A minibinder against a YcgL domain-containing protein from Pseudomonadota

Target sequence: MLSFIYRCNLKPDMYIYLAEEDNFEPMPKEIFNSLGIVEFSMELEISKKTKLAREDASTVFNNLKEHGFHIQLPSNESLEEIMARIANKKNKASAK

Starting binder, 90 residues: SLPLLTAPEARARLERLVRKMRNELEIAAEPLIEQGDEAMIERIFRRHDRDLRELLERATDPEVRERLRALIRLNARIYRELKAQARANQ

Backbone model:
Amino acid sequence: MLSFIYRCNLKPDMYIYLAEEDNFEPMPKEIFNSLGIVEFSMELEISKKTKLAREDASTVFNNLKEHGFHIQLPSNESLEEIMARIANKKNKASAK
Amino acid sequence: SLPLLTAPEARARLERLVRKMRNELEIAAEPLIEQGDEAMIERIFRRHDRDLRELLERATDPEVRERLRALIRLNARIYRELKAQARANQ
Repeated sequence: MLSFIYRCNLKPDMYIYLAEEDNFEPMPKEIFNSLGIVEFSMELEISKKTKLAREDASTVFNNLKEHGFHIQLPSNESLEEIMARIANKKNKASAK
Repeated sequence: SLPLLTAPEARARLERLVRKMRNELEIAAEPLIEQGDEAMIERIFRRHDRDLRELLERATDPEVRERLRALIRLNARIYRELKAQARANQ
């Protein structure tokens, strides 16, 4: 399913996935009111097989399907660490 | 024509921008590579490149400016790697 991903200014490391573009109504009002200004980030196709860096794709997919939203919290990786991980993944894929 | 920033203001904006870049890369890289979605990879790269260059136009502090130029180069390297891996999966 296509998901719509947003960032927010009051919690800059929190990202919100929506099942419907710009439809924040499924979120608990207390959580939504804590976000401040939201900004669209990206569209991303989510299935139970989608490869996500930190989260279980089945969990994200089920949250979107059942609740209409999913919240992702940040990690502590730097840009350089993420780049190194991507490069190492390429080396593993080539070995297969 | 955007107003120039003091060094503390530019450093604060730089840190927020690095956090945005990091978070969006963490979310996007693996799934977009696997899906071969070069178009979304390019959109994210262009947005980050624009954000970096806009801040560089407003920054006056030499240390902040040097960090921004390094990040512009790093962003371009990241984009080339993501695009190459995404192409391999098309």

The site lay on the target's strands around Arg7, Tyr15, Met42 and Leu44, and on loops bearing Pro12, Asp13 and Lys51 to Arg54. The starting binder, the first parent sequence, met it mainly through the first of its three helices and also touched the target's Glu77 to Ile86 stretch. All structures and binding effects here were computed, and none was measured.

The first variant changed the binder's Ile27, which rested against the target's Tyr15 and Met42, to Leu. This mutation yielded a looser predicted binder. Leu kept both partners and reached the target's Ile5, but the binder's Glu24 lost its hydrogen bond to Tyr15. The different branching may have disturbed the neighbouring fit.

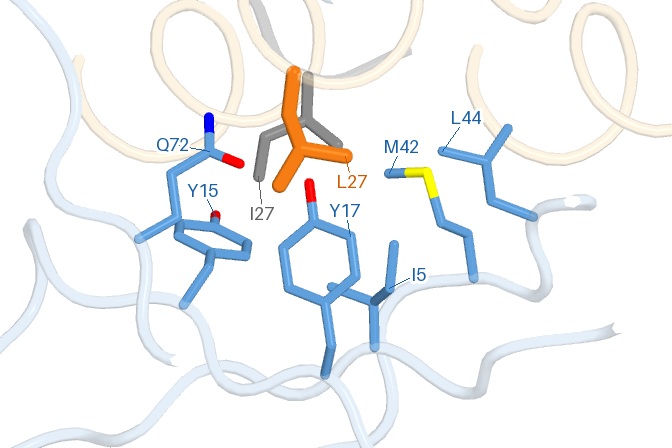
Ile27 to Leu, with the old side chain gray, the new one orange, and target residues including Ile5, Tyr15 and Met42 blue. Here and below, any dashes link polar atoms that lie close in one sampled model; the text goes by what most predictions agree on, which may be fewer bonds.

Arg19 to His was paired with Pro31 to Asn. Arg19 had touched the target's Pro12 and formed a salt bridge with Asp13, while Pro31 lay against its Leu44 and Leu52. With these mutations, predicted affinity fell steeply. No reliable binding arrangement emerged, and losing either the charge pair or the nonpolar contact could have been responsible.

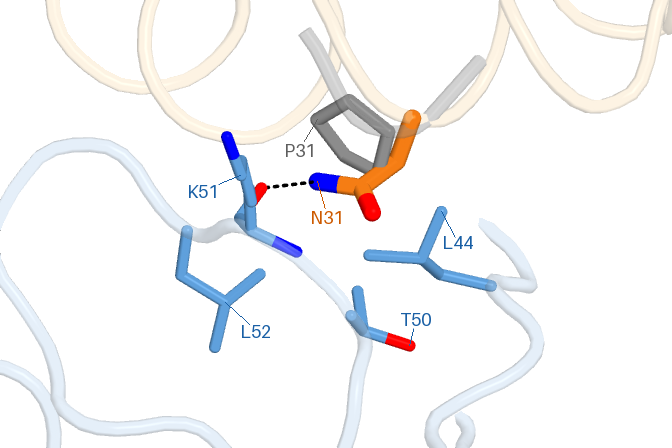
Pro31 to Asn, beside the target's Leu44, Lys51 and Leu52.

Met21 to Gln replaced a side chain touching the target's Leu79. The binder bearing it was predicted to perform like the parent sequence, which was kept. Gln made no lasting contact, suggesting that this hydrophobic touch mattered little.

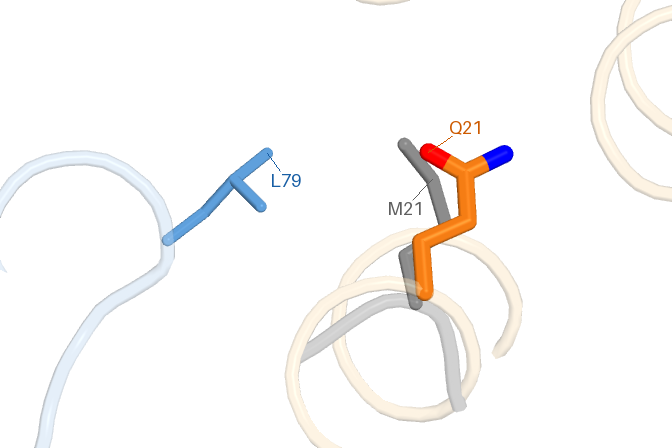
Met21 to Gln, near the target's Leu79.

Lys20 to Phe, Leu25 to Met and Glu81 to Leu came together. Lys20 had lain along the target's Arg7 and paired with Glu39, Leu25 had touched its Ile82, and Glu81 its Met83. Once these mutations were in, predicted affinity was higher, and the variant became the parent sequence. Phe20 covered the target's Arg7, Cys8 and Pro12, Met25 reached Leu79, Ile82, Met83 and Ile86, and Leu81 met Met83 and Ile86. Broader nonpolar contact probably outweighed the lost salt bridge and hydrogen bonds, though no single mutation could be credited.

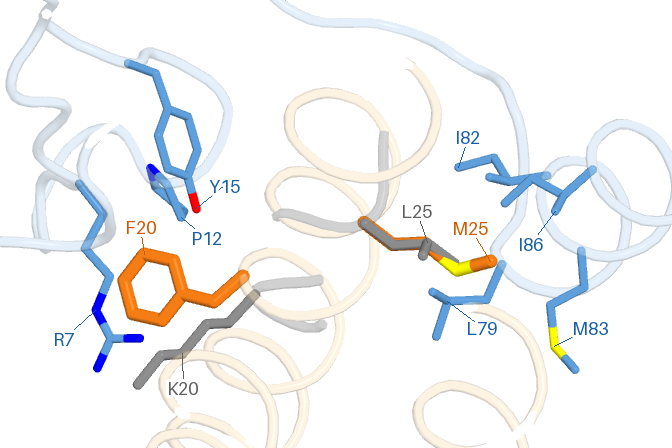
Lys20 to Phe and Leu25 to Met, with the target's Arg7, Pro12, Leu79, Ile82, Met83 and Ile86.

Met25 to Glu altered the residue in that hydrophobic cluster, while Arg43 to Tyr replaced one that grazed the target's Phe40. Together they yielded a far looser predicted binder, which could not be placed with confidence. A charge among nonpolar side chains was a plausible cause, although Tyr43 may have contributed.

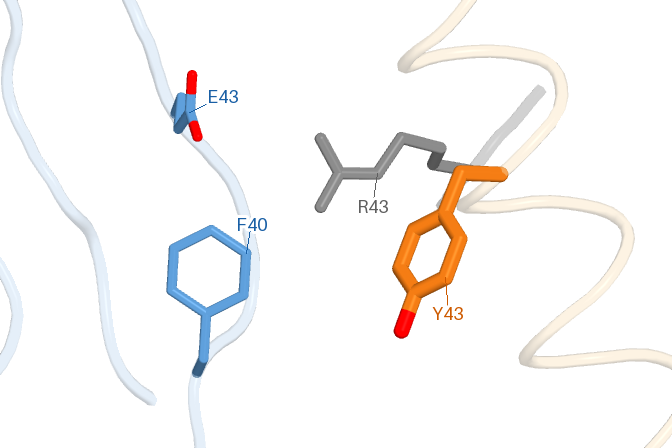
Arg43 to Tyr, laid onto the earlier design's pose, near the target's Phe40 and Glu43.

Phe20 to Trp changed the ring lying over the target's Arg7, Cys8 and Pro12. With this mutation, predicted affinity rose, and it was carried forward. Trp kept those contacts, added Asn9 and hydrogen-bonded to the backbone of Cys8, while its own backbone bonded to the target's Tyr15. The larger indole, with an NH that Phe lacks, seemed to suit this partly polar surface.

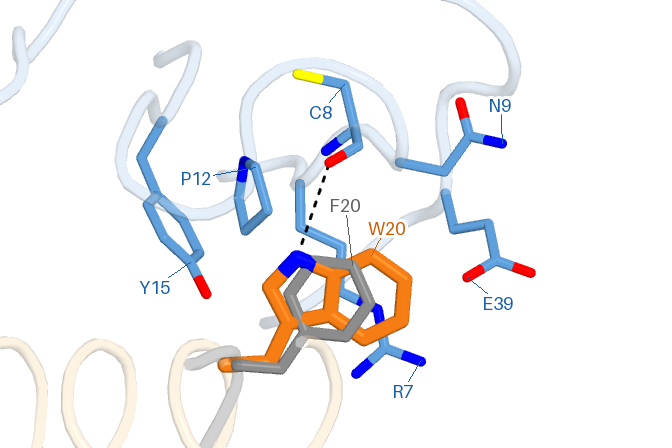
Phe20 to Trp, among the target's Arg7, Cys8, Asn9, Pro12 and Tyr15.

Leu81 to Ile affected a residue that by then had no consistent target contact. The binder bearing it matched the parent sequence in the prediction, and Leu stayed. Ile also remained clear of the target, which probably explained the indifference.

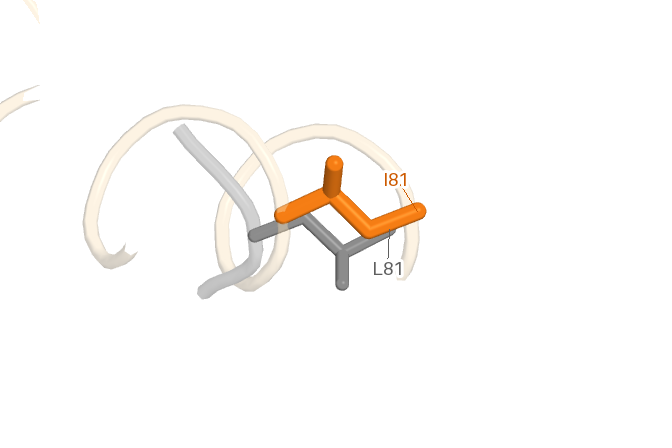
Leu81 to Ile, with no target residue close enough to draw.

Ala28 to Gly accompanied Leu74 to Ala. Ala28 had sat against the target's Met42, whereas Leu74 no longer held a contact. With both in place, predicted affinity was higher, and this became the parent sequence. Gly28 only brushed Met42, Ala74 stayed out of contact, and the binder's Glu24 settled against the target's Ser41. Removing a methyl group may have let the helix sit closer, but the contacts did not establish a cause.

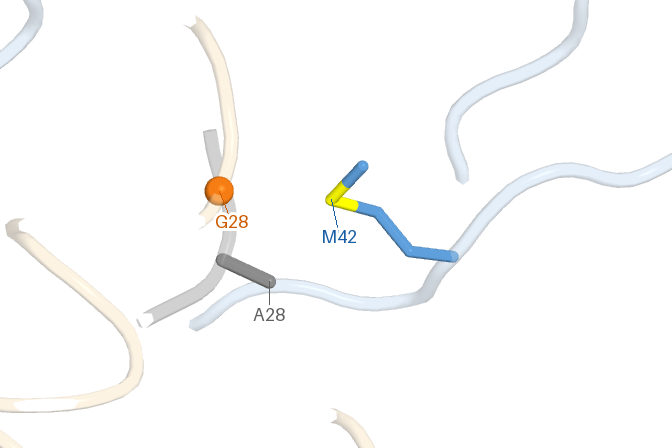
Ala28 to Gly, beside the target's Met42.

Val18 to Ile and Ile44 to Trp changed, respectively, a residue without steady contact and one resting on the target's Met42. They yielded a much looser predicted binder. Neither new side chain engaged the target, so losing the fit against Met42 was a likely factor.

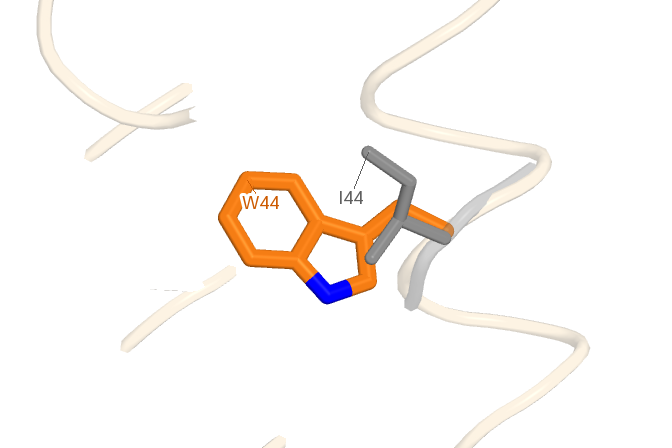
Ile44 to Trp, with the old binder laid onto the new pose and no target residue close enough to draw.

Val18 to Tyr, again away from the target, joined Asn23 to Asp and Glu24 to Asp. Asn23 had hydrogen-bonded to the target's Asp13 and Pro12 backbone, while Glu24 paired with its Arg7 and bonded to Tyr15 and Ser41. Predicted affinity dropped sharply. Asp24 retained those polar links, but Asp23 lost its hydrogen bonds and set a negative charge near Asp13, and the binder's Trp20 lost hold of Cys8. Repulsion probably contributed, although Asp23 was not tested alone.

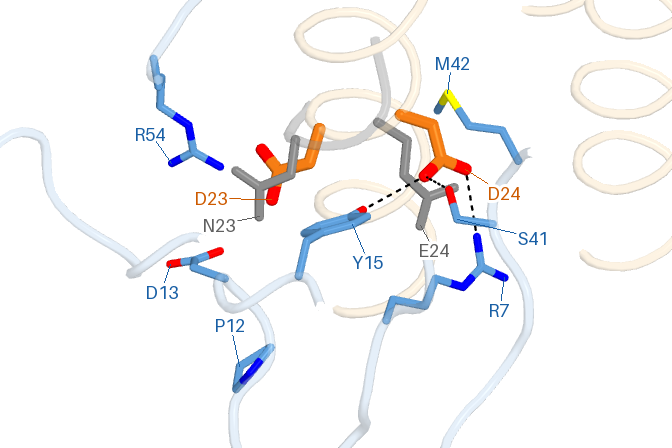
Asn23 to Asp and Glu24 to Asp, with the target's Arg7, Pro12, Asp13, Tyr15 and Ser41.

Arg16 to Lys and Asp51 to Glu both preserved charge. Arg16 had touched the target's Asn9 and Pro12, and Asp51 had paired with its Arg7. The variant was predicted to perform like the parent sequence and was not adopted. Lys16 still met Pro12 and hydrogen-bonded to Asn9, and Glu51 kept the salt bridge, suggesting some freedom in side-chain length.

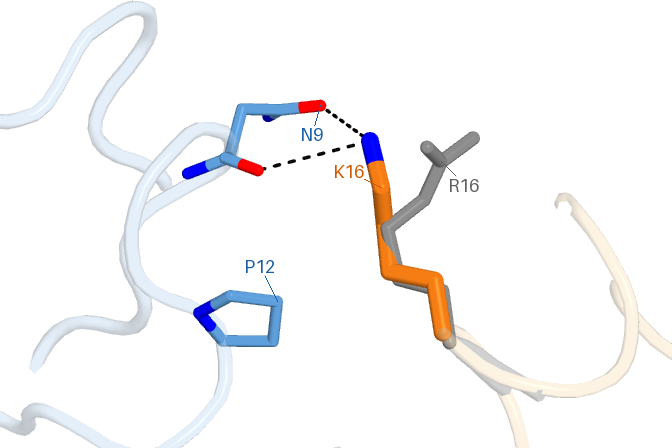
Arg16 to Lys, with the old binder laid onto the new pose, near the target's Asn9 and Pro12.

Leu32 to Glu changed a residue in contact with the target's Leu44. Once it was in, predicted affinity was far lower. Glu32 found no stable partner, the binder shifted, and its Trp20 lost contact with the target's Cys8 and Asn9. The hydrophobic contact apparently helped hold the whole helix in position.

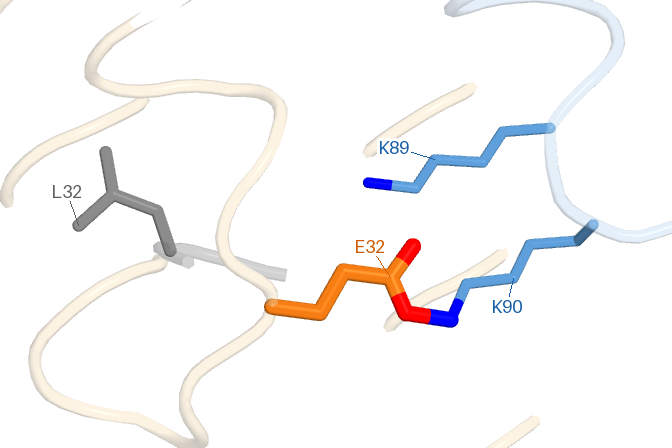
Leu32 to Glu, with the old binder laid onto the new pose, near the target's Lys89 and Lys90.

Glu15 to Asp and Arg58 to Gln involved residues with no persistent target contact. They yielded a predicted binder equivalent to the parent sequence, which was retained. The replacements also stayed unengaged, consistent with both positions lying outside the interface.

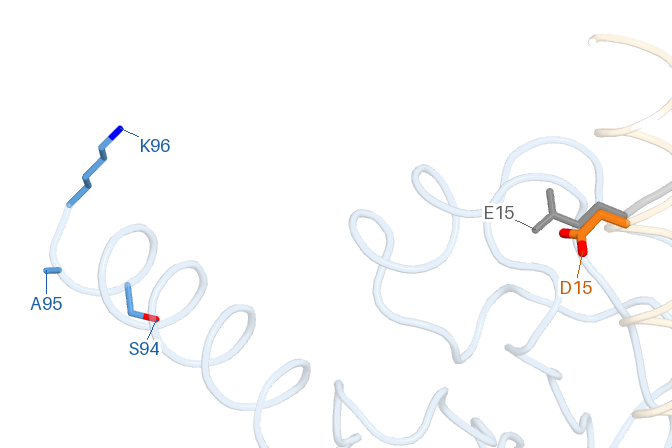
Glu15 to Asp, with the target's Ser94, Ala95 and Lys96.

Arg19 to Tyr and Ile44 to Glu replaced the binder's partners for the target's Pro12 and Asp13, and for its Met42, respectively. With these mutations, predicted affinity fell heavily, and no dependable complex was found. Both positions had figured in earlier large losses, so the missing salt bridge and the missing aliphatic contact were each plausible causes.

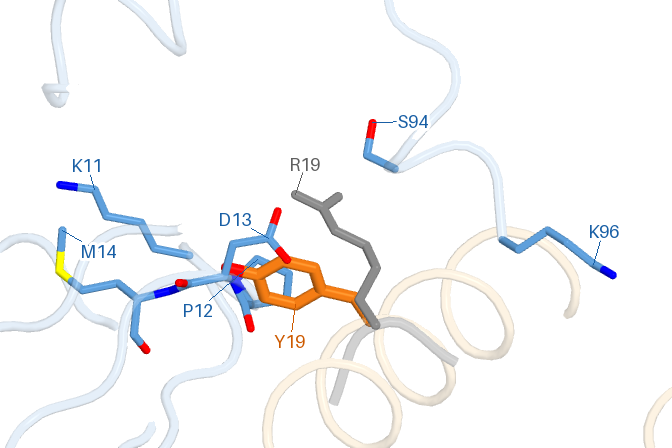
Arg19 to Tyr, laid onto the earlier design's pose, near the target's Pro12 and Asp13.

Pro31 to Asn returned, now with Arg43 to Met. Pro31 had touched the target's Leu44, and Arg43 had skimmed its Phe40 and Glu43. This binder was predicted to underperform the parent sequence. Asn31 kept Leu44 and bonded to the target's Lys51 backbone, and Met43 made only glancing contacts, but the binder shifted. Proline's rigid ring may have helped set the helix's shape, though its role was never isolated.

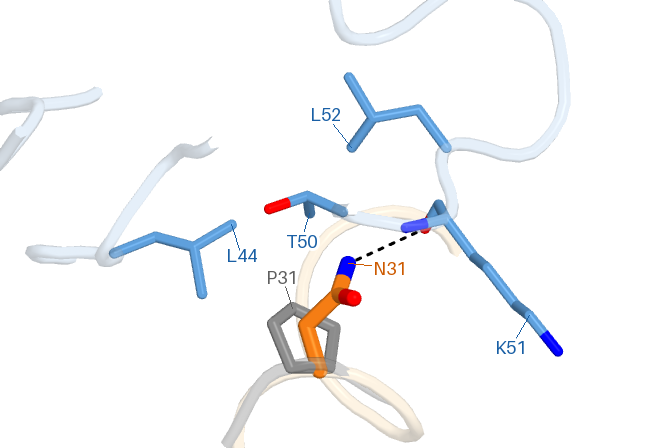
Pro31 to Asn, with the old binder laid onto the new pose, beside the target's Leu44 and Lys51.

Glu30 to Leu, Met40 to Arg and Arg43 to Glu were combined. Glu30 had touched the target's Lys51, Met40 its Met42 and Glu43, and Arg43 had grazed its Phe40 and Glu43. Predicted affinity was about unchanged, so the parent sequence stood. Leu30 still met Lys51. Arg40 left Met42 but formed a salt bridge with the target's Glu43, which the binder's new Glu43 also approached. These and nearby gains and losses may have cancelled.

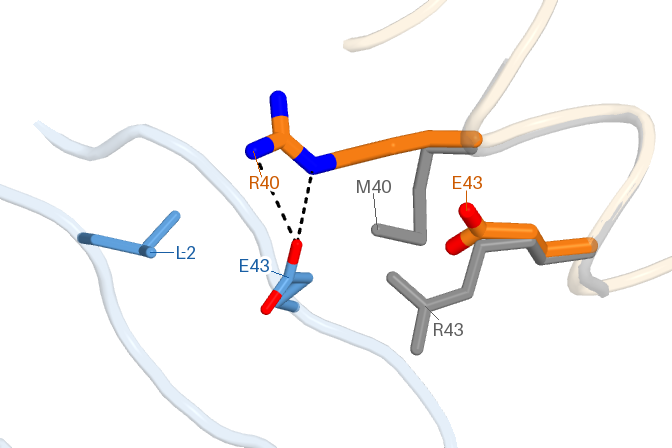
Met40 to Arg and Arg43 to Glu, near the target's Leu2 and Glu43.

The best design carried Lys20 to Trp, Leu25 to Met, Ala28 to Gly, Leu74 to Ala and Glu81 to Leu. It was predicted to bind far better than the start, with a confidently modelled interface.

Final sequence: SLPLLTAPEARARLERLVRWMRNEMEIGAEPLIEQGDEAMIERIFRRHDRDLRELLERATDPEVRERLRALIRANARIYRLLKAQARANQ

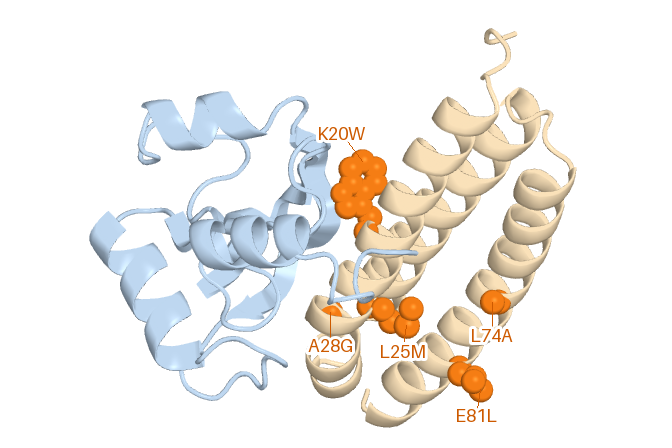
The whole final complex, with the target pale blue, the binder pale orange, and side chains differing from the start as orange spheres.

The predictions favored a large aromatic at binder position 20, ideally Trp, spanning the target's Arg7 to Pro12 loop region and bonding to Cys8. Beside it, the favored design kept Arg19 and neutral Asn23 facing the target's Asp13, Glu24 engaging its Arg7, Tyr15 and Ser41, and an acid at 51 pairing with Arg7. The target's Tyr15, Met42 and Leu44 were best served by nonpolar partners: Ile27, Pro31, Leu32 and Ile44, with a tiny residue at 28. Met25, Ala74 and Leu81 arrived in improved variants but held no steady contacts in the final model.

The clearest changes to avoid were Glu at binder position 32 and Leu at 27, each tested alone. On evidence from combined mutations, the predictions also disfavored acids at 23, 25 or 44, Trp at 44, Asn at 31, and the loss of Arg19.